# Substitutions in a minibinder against a DinB superfamily protein

The target is a bacterial DinB superfamily protein.

Target sequence: MKRTNWFDRKFSPIEDNGILPCIIERLEGTPARLAEKMKQVNQTILSVSKDHKWSIKREIGHLLDLEPLWLERAKEIIAGEPDLKKADLTNRKTQEADHDEKDLTALITDFGTQRQYLVQLLRGLQDADLDKSAKHPRLGTPMRIIDLAYFVAEHDDHHLAQITFLQNSIL

Starting binder sequence: SEEAKKKFEELLKEAVEKNPALKSVADVFAKVGEKNPKLYEDEEAQAFLKMLIENASDFSEENVANSPFMSDDVMMLAFHANQ

Co-folded model of the target and the binder:
């Protein structure tokens, strides 16, 4: 099955903040879906990297490494900050990490713990918070909480689909 | 500035000339620059484009969006630019 290139995808903005509870369910579900997927994975392929791709462990470590960024961005929007902080364009943190050396169960457990901070923050919001926005520093356009949440949910699924691809193609 | 814009656009052209698989990500940066001209003077954006040029042989149309070189902020730029 062919996957559409992320850079060719057309992402319609979600106009109705009332959809946020459904997105939160997706966000909370990612660690559980990942844990279930990894129960059936061949342990010998977790650290295999080929064809200029990350290993399965690096894909998981990447999701984990980004959680502080998502949480910080959510807090910046809620606080009424005019601009979000810049993030690295080159994946330096993930490229410098040695996630292949780490225990798989620890990576998934840590990811779930970090994700729960974001989920709890989002579930605690009031309606007035959902109309706040901050500018993305490179886009210059406003980002609302639902824009951030939707991006993270789509980004989660993008990497889960990549993990599925790696499981099927490394054999 | 006009000089920064020209330099940025030349980086975009060079990336695509070295490998057409990079067209989709280059188009995202072109769209972002049109909406926010401060991008042309963003040193990290320039460094990213140079990194694509230096590693152009590593990309294919099948792997470009899943490449280790594509950061989450690059993915977020596409998310918003392609609305």
């Amino acid at each position: 099955m062919k996957r559409t290139n992320w850079f060719d995808r057309k992402f319609s903005p979600i106009e109705d903040n009332g959809i946020l509870p459904c997105i939160i369910e997706r966000l909370e579900g990612t660690p559980a879906r990942l844990a279930e997927k990894m129960k059936q994975v061949n342990q010998t392929i977790l650290s295999v990297s080929k064809d200029h791709k990350w290993s399965i462990k690096r894909e998981i470590g990447h999701l984990l490494d980004l959680e502080p960024l998502w949480l910080e961005r959510a807090k910046e929007i809620i606080a009424g900050e005019p601009d979000l902080k810049k993030a690295d364009l080159t994946n330096r943190k993930t490229q410098e990490a040695d996630h292949d050396e780490k225990d798989l169960t620890a990576l998934i457990t840590d990811f779930g713990t970090q994700r729960q901070y974001l989920v709890q923050l989002l579930r605690g919001l009031q309606d007035a918070d959902l109309d706040k926005s901050a500018k993305h520093p490179r886009l210059g356009t406003p980002m609302r909480i639902i824009d951030l949440a939707y991006f993270v949910a789509e980004h989660d699924d993008h990497h889960l689909a990549q993990i599925t691809f790696l499981q099927n193609s490394i054999l | 500035s006009e000089e920064a814009k020209k330099k940025f656009e030349e980086l975009l052209k060079e990336a695509v000339e070295k490998n057409p698989a990079l067209k989709s990500v280059a188009d995202v940066f072109a769209k972002v620059g049109e909406k926010n001209p401060k991008l042309y003077e963003d040193e990290e954006a320039q460094a990213f484009l140079k990194m694509l040029i230096e590693n152009a042989s590593d990309f294919s149309e099948e792997n470009v969006a899943n490449s280790p070189f594509m950061s989450d902020d690059v993915m977020m730029l596409a998310f918003h630019a392609n609305q």

All structures and binding effects described here come from computation, not from experiment.

## Asp58 to Glu

Q: What happens when binder Asp58, in helix 4, becomes Glu?

A: The substitution is predicted to be neutral. Asp58 rests against target His52, and the longer Glu keeps that contact while adding a hydrogen bond to the same histidine. The extra bond brings no clear benefit, and the starting design remains the parent sequence.

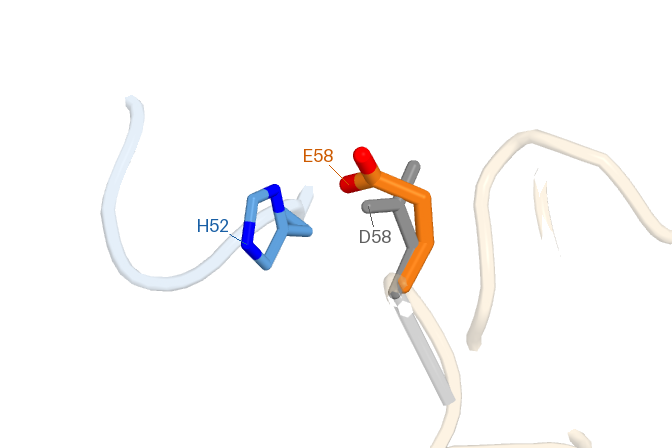
Asp58 to Glu beside target His52, with the old side chain gray, the new one orange and target residues blue. Dashes in these pictures mark polar contacts in a single prediction; only those that persist from model to model count as bonds in the text.

## Asp72 to Asn

Q: How does the complex respond if Asp72, in binder helix 5, becomes Asn?

A: This is predicted to impair binding severely. Asp72 lies against target Leu66 and Trp70, whereas the mutant cannot be placed on the target with confidence. Asn has nearly the same shape but no charge, which suggests that the carboxylate matters, although those hydrophobic neighbors do not explain why. Asp72 stays.

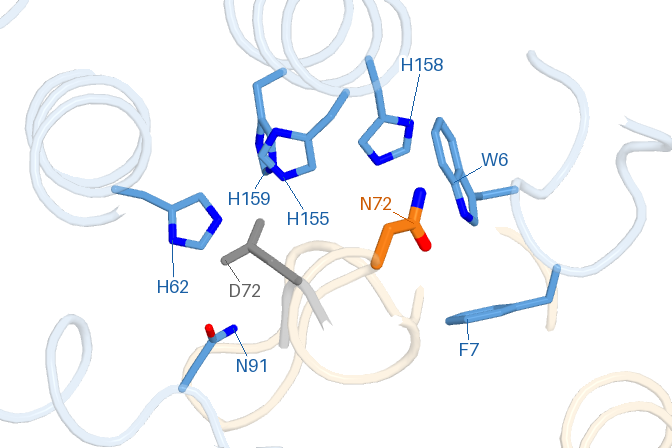
Asp72 to Asn, laid onto the parent's pose, with target Trp6, Phe7, His62, Asn91, His155, His158 and His159.

## Ser67 to Ala

Q: What follows from changing Ser67, in a binder loop, to Ala?

A: The change is computed to be unfavorable, and Ser67 is kept. The serine only grazes target His52, and Ala makes no consistent contact. Next door, binder Pro68 loses target Lys53, while distant Gln83 gains target Phe11. Direct contacts explain little here; the hydroxyl may help shape the loop.

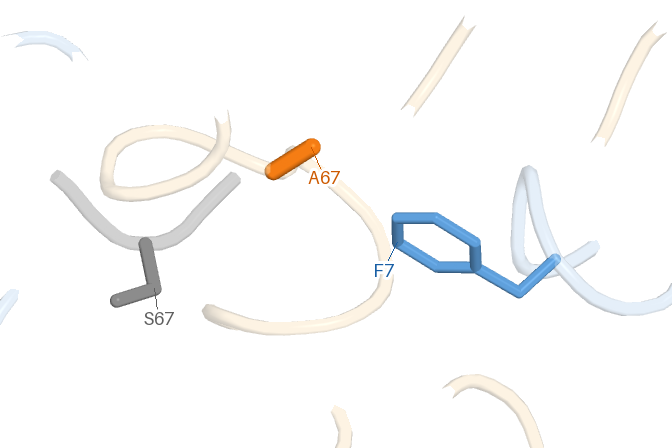
Ser67 to Ala, with the old binder laid onto the new pose and target Phe7 drawn.

## Met76 to Glu

Q: What is the effect of replacing Met76, in binder helix 5, with Glu?

A: Glu is predicted to be tolerated, with no clear gain. Met76 nestles among target Trp70, His136, Met143 and Phe151. Glu gives up Trp70 and Met143 but keeps Phe151, hydrogen-bonds to His136 and forms a salt bridge with target Arg73. These polar partners plausibly compensate for the lost hydrophobic packing. The parent sequence is unchanged.

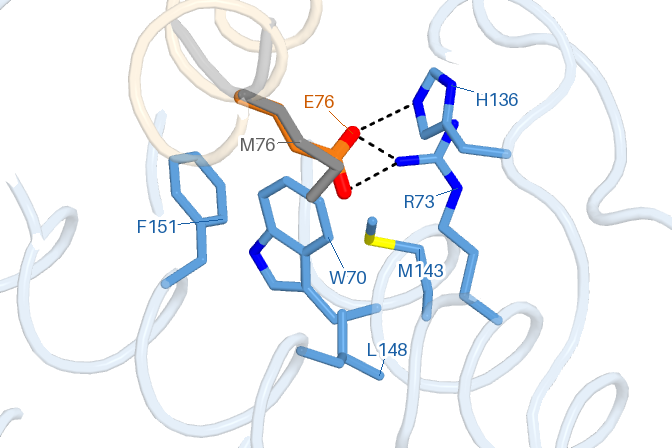
Met76 to Glu among target Trp70, Arg73, His136, Met143, Leu148 and Phe151.

## Ala65 to Asp

Q: How does a mutant with Asp in place of the binder's loop residue Ala65 fare?

A: Its predicted binding is essentially unchanged. Ala65 sits against target Asn5, Trp6 and Phe7, and its backbone hydrogen-bonds to target His158. Asp preserves all this, adding a salt bridge with target Arg3 and a hydrogen bond to the Trp6 backbone. The cost of shedding water from a carboxylate may offset these gains. Ala65 remains.

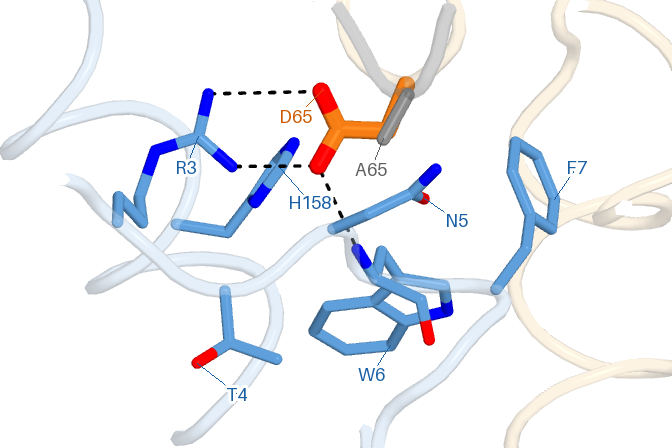
Ala65 to Asp with target Arg3, Thr4, Asn5, Trp6, Phe7 and His158.

## Phe48 to Val

Q: What does changing Phe48 to Val in binder helix 4 do?

A: It is predicted to destabilize the complex. The aromatic ring covers target Leu89 and Thr90, but Val reaches only Leu89. Binder Leu39 also loses contact with target Arg138. The smaller side chain probably covers this target loop less well, and its branched shape suits a helix poorly. The parent sequence keeps Phe48.

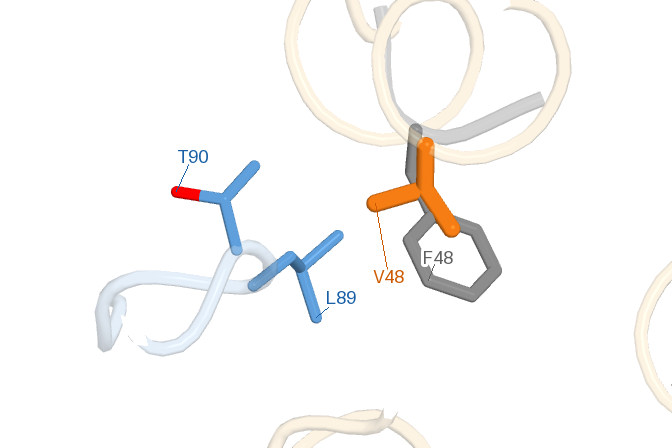
Phe48 to Val beside target Leu89 and Thr90.

## Leu39 to Ser

Q: And if Leu39, in binder helix 3, becomes Ser?

A: Ser is predicted to be highly damaging and is discarded. Leu39 leans on target Arg138, and the mutant yields no reliable bound arrangement. So modest a contact hardly accounts for so large an effect. Leucine may also hold the binder's helices together, a job that a small polar residue would do badly.

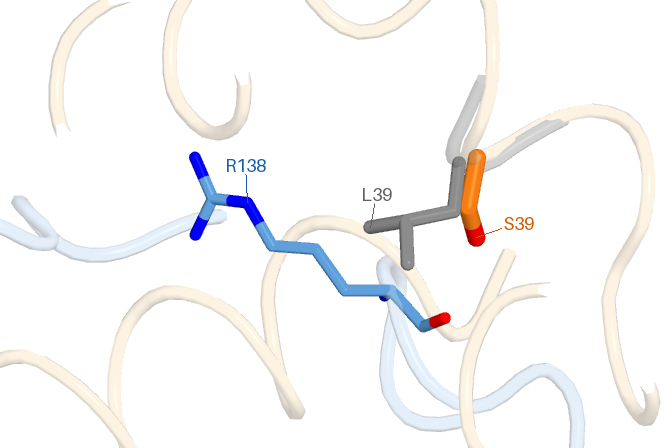
Leu39 to Ser, laid onto the parent's pose, beside target Arg138.

## Gln83 to Glu

Q: What comes of turning the binder's last residue, Gln83, into Glu?

A: The predicted effect is neutral. Both side chains touch target Pro13, and the new charge finds no salt-bridge partner. This end of the chain seems indifferent to the choice between amide and acid, and the parent sequence stands.

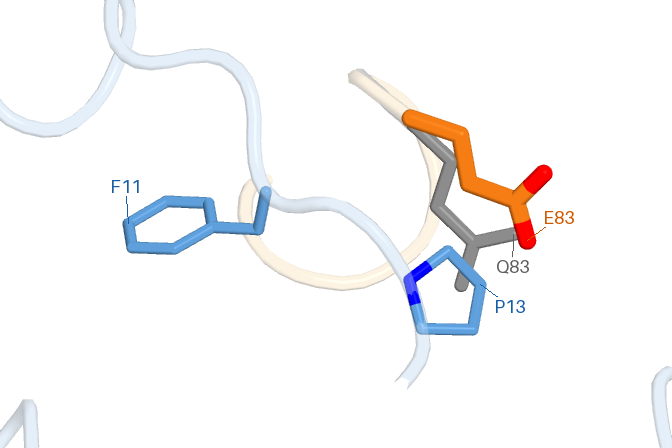
Gln83 to Glu near target Phe11 and Pro13.

## Ala65 to Arg

Q: Back in the binder's loop, what happens when Ala65 becomes Arg?

A: This mutant is computed to be strongly unfavorable. Of alanine's target partners, Arg retains only Asn5, losing Trp6, Phe7 and the backbone hydrogen bond to His158. Neighboring binder Asn66 loses its own bond to His158. Since Asp is tolerated here, the likely trouble is arginine's length, its positive charge near target Arg3, or both. Ala65 is retained.

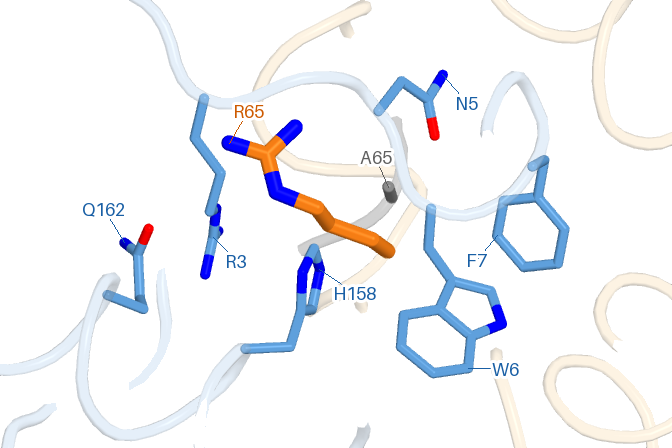
Ala65 to Arg with target Arg3, Asn5, Trp6, Phe7, His158 and Gln162.

## Met75 to Ser

Q: How does Ser compare with Met at position 75 of binder helix 5?

A: Ser is predicted to be deleterious. Met75 fits among target Trp6, Phe7, Phe151 and His158, with a backbone hydrogen bond to Trp6. Ser keeps that bond and still touches Trp6 and Phe151, but loses Phe7 and His158. A long, flexible, nonpolar chain apparently fills this aromatic pocket better, and Met75 stays.

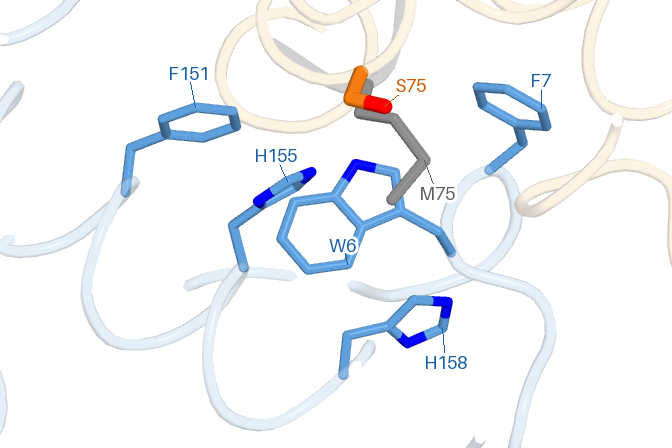
Met75 to Ser among target Trp6, Phe7, Phe151, His155 and His158.

## Pro68 to Asp

Q: What results when Asp replaces Pro68 in the binder's loop?

A: The substitution is predicted to impair binding. Pro68 packs against target His52, Lys53 and Trp54, while its backbone hydrogen-bonds to target Asn91 and Gln95. Asp gains a hydrogen bond to Trp54 and a salt bridge with target Arg58, but forfeits the packing and the Asn91 bond. Proline's fit and rigidity seem to be worth more, and it remains in the parent sequence.

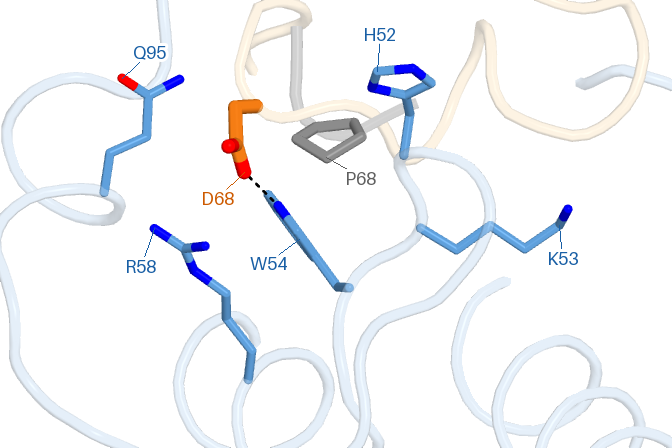
Pro68 to Asp with target His52, Lys53, Trp54, Arg58 and Gln95.

## His80 to Phe

Q: What happens when His80, late in binder helix 5, becomes Phe?

A: Phe is predicted to improve binding. His80 lies on target Leu139 and Met143; Phe keeps both and also reaches target Asp147, while adjacent binder Phe79 gains contact with target Glu154. A larger, nonpolar ring is probably a better match for the leucine and methionine than a polar imidazole. This mutant becomes the parent sequence.

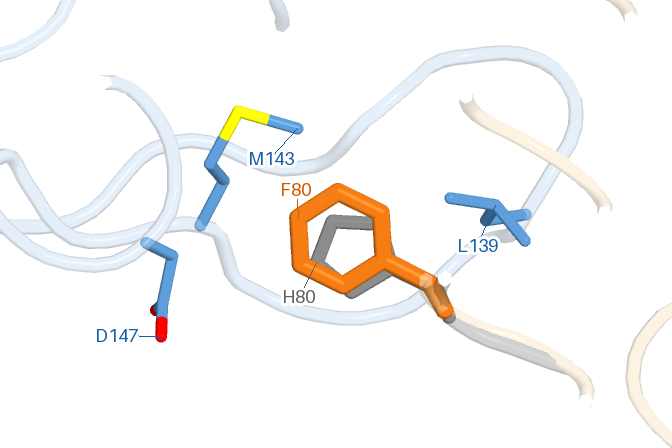
His80 to Phe against target Leu139, Met143 and Asp147.

## Ala78 to Trp

Q: With Phe80 in place, what does changing Ala78 to Trp in the same binder helix do?

A: It is predicted to destabilize the complex greatly. Ala78 touches target Phe7. Trp adds packing on target Trp6 and Phe11 and hydrogen bonds to the backbone of target Trp6 and Arg9. However, binder Ser24, Ala65 and Pro68 lose hydrogen bonds to target Asn5, His158 and Asn91, respectively. The bulky indole may win local contacts by shifting the rest of the binder. Ala78 is kept.

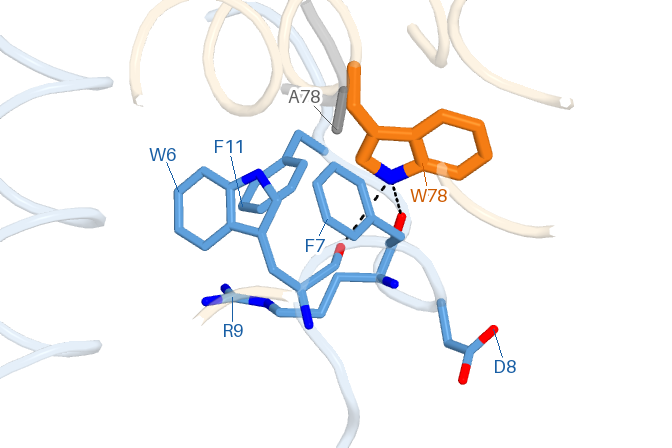
Ala78 to Trp with target Trp6, Phe7, Asp8, Arg9 and Phe11.

## Val64 to Gln

Q: How does the binder fare with Gln at loop position Val64?

A: Gln is predicted to be damaging. Val64 only brushes target Asn5 and Phe7, whereas Gln settles against Phe7. Binder Ser24 trades its hydrogen bond with Asn5 for one with target Asp8, and binder Leu77 loses target Arg138. The contacts offer no clear cause, though valine may support the binder's own packing. It stays in the parent sequence.

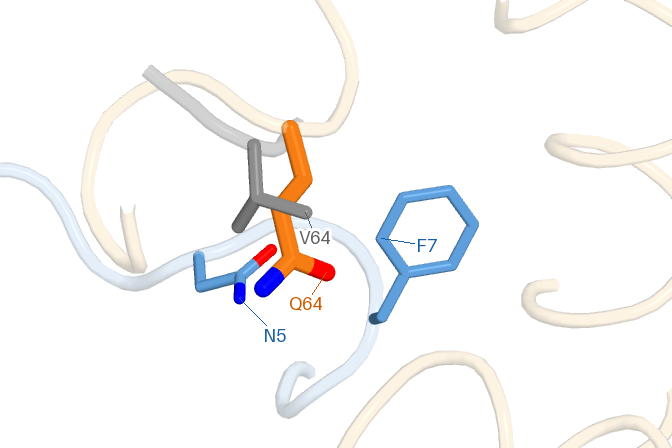
Val64 to Gln beside target Asn5 and Phe7.

## Asp73 to Glu

Q: What is the effect of lengthening Asp73, in binder helix 5, to Glu?

A: The change is predicted to be beneficial. Asp73 forms salt bridges with target Arg73 and Arg138, hydrogen-bonds to target His136 and touches target Ala87 and Leu89. Glu gives up the Arg138 bridge, keeps the rest and adds packing on target Asp88. Binder Glu44 also gains a hydrogen bond to the Leu89 backbone. The extra reach may let the acid sit more comfortably along this target loop. Glu73 is carried forward.

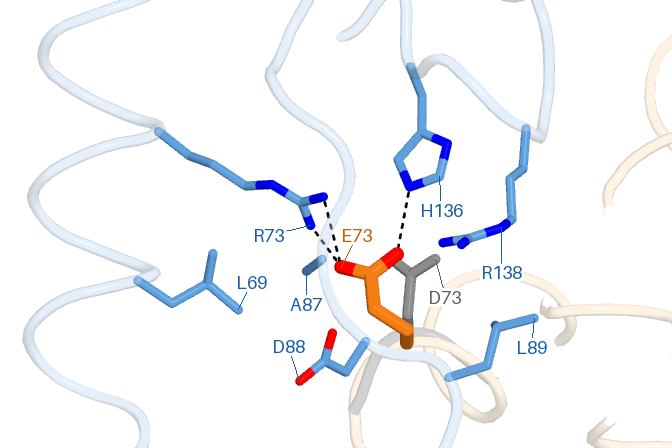
Asp73 to Glu with target Leu69, Arg73, Ala87, Asp88, Leu89, His136 and Arg138.

## The resulting design

The best design combines His80 to Phe with Asp73 to Glu. It is predicted to bind much better than the starting design, and its interface is modelled with confidence.

Final binder sequence: SEEAKKKFEELLKEAVEKNPALKSVADVFAKVGEKNPKLYEDEEAQAFLKMLIENASDFSEENVANSPFMSDEVMMLAFFANQ

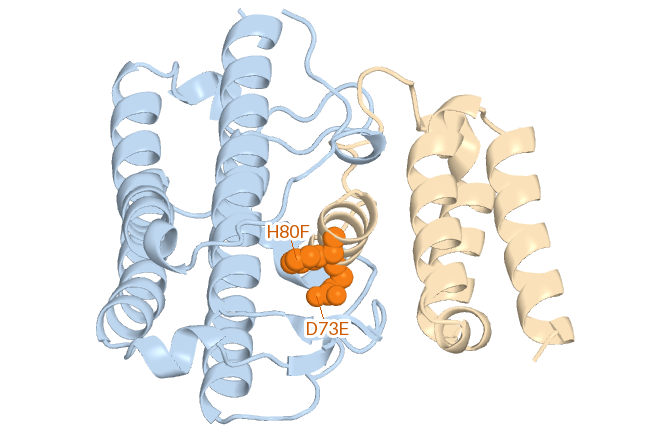
The whole final complex, with the target pale blue, the binder pale orange and the substituted side chains as orange spheres.

## What this target wants from a binder

The predictions favor an interface centered on binder helix 5. Met75 fills the aromatic pocket around target Trp6 and Phe151, and a nonpolar ring at binder position 80 covers target Leu139 and Met143. Acids belong at positions 72 and 73: Asp rather than Asn at the first, and Glu, paired with target Arg73, at the second. Position 76 accepts Met or Glu, while position 78, facing target Phe7, does better with Ala than with Trp.

Outside that helix, the models favor keeping binder Leu39 against target Arg138, Phe48 against target Leu89, and Val64, Ser67 and Pro68 in the loop. Position 65 takes a short residue, Ala or Asp, and positions 58 and 83 tolerate Glu.

The predictions argue against shrinking the large hydrophobic side chains, removing the charge at position 72, or putting Arg at 65 or Trp at 78. They also caution against trusting a new hydrogen bond or salt bridge by itself, especially when it costs existing packing.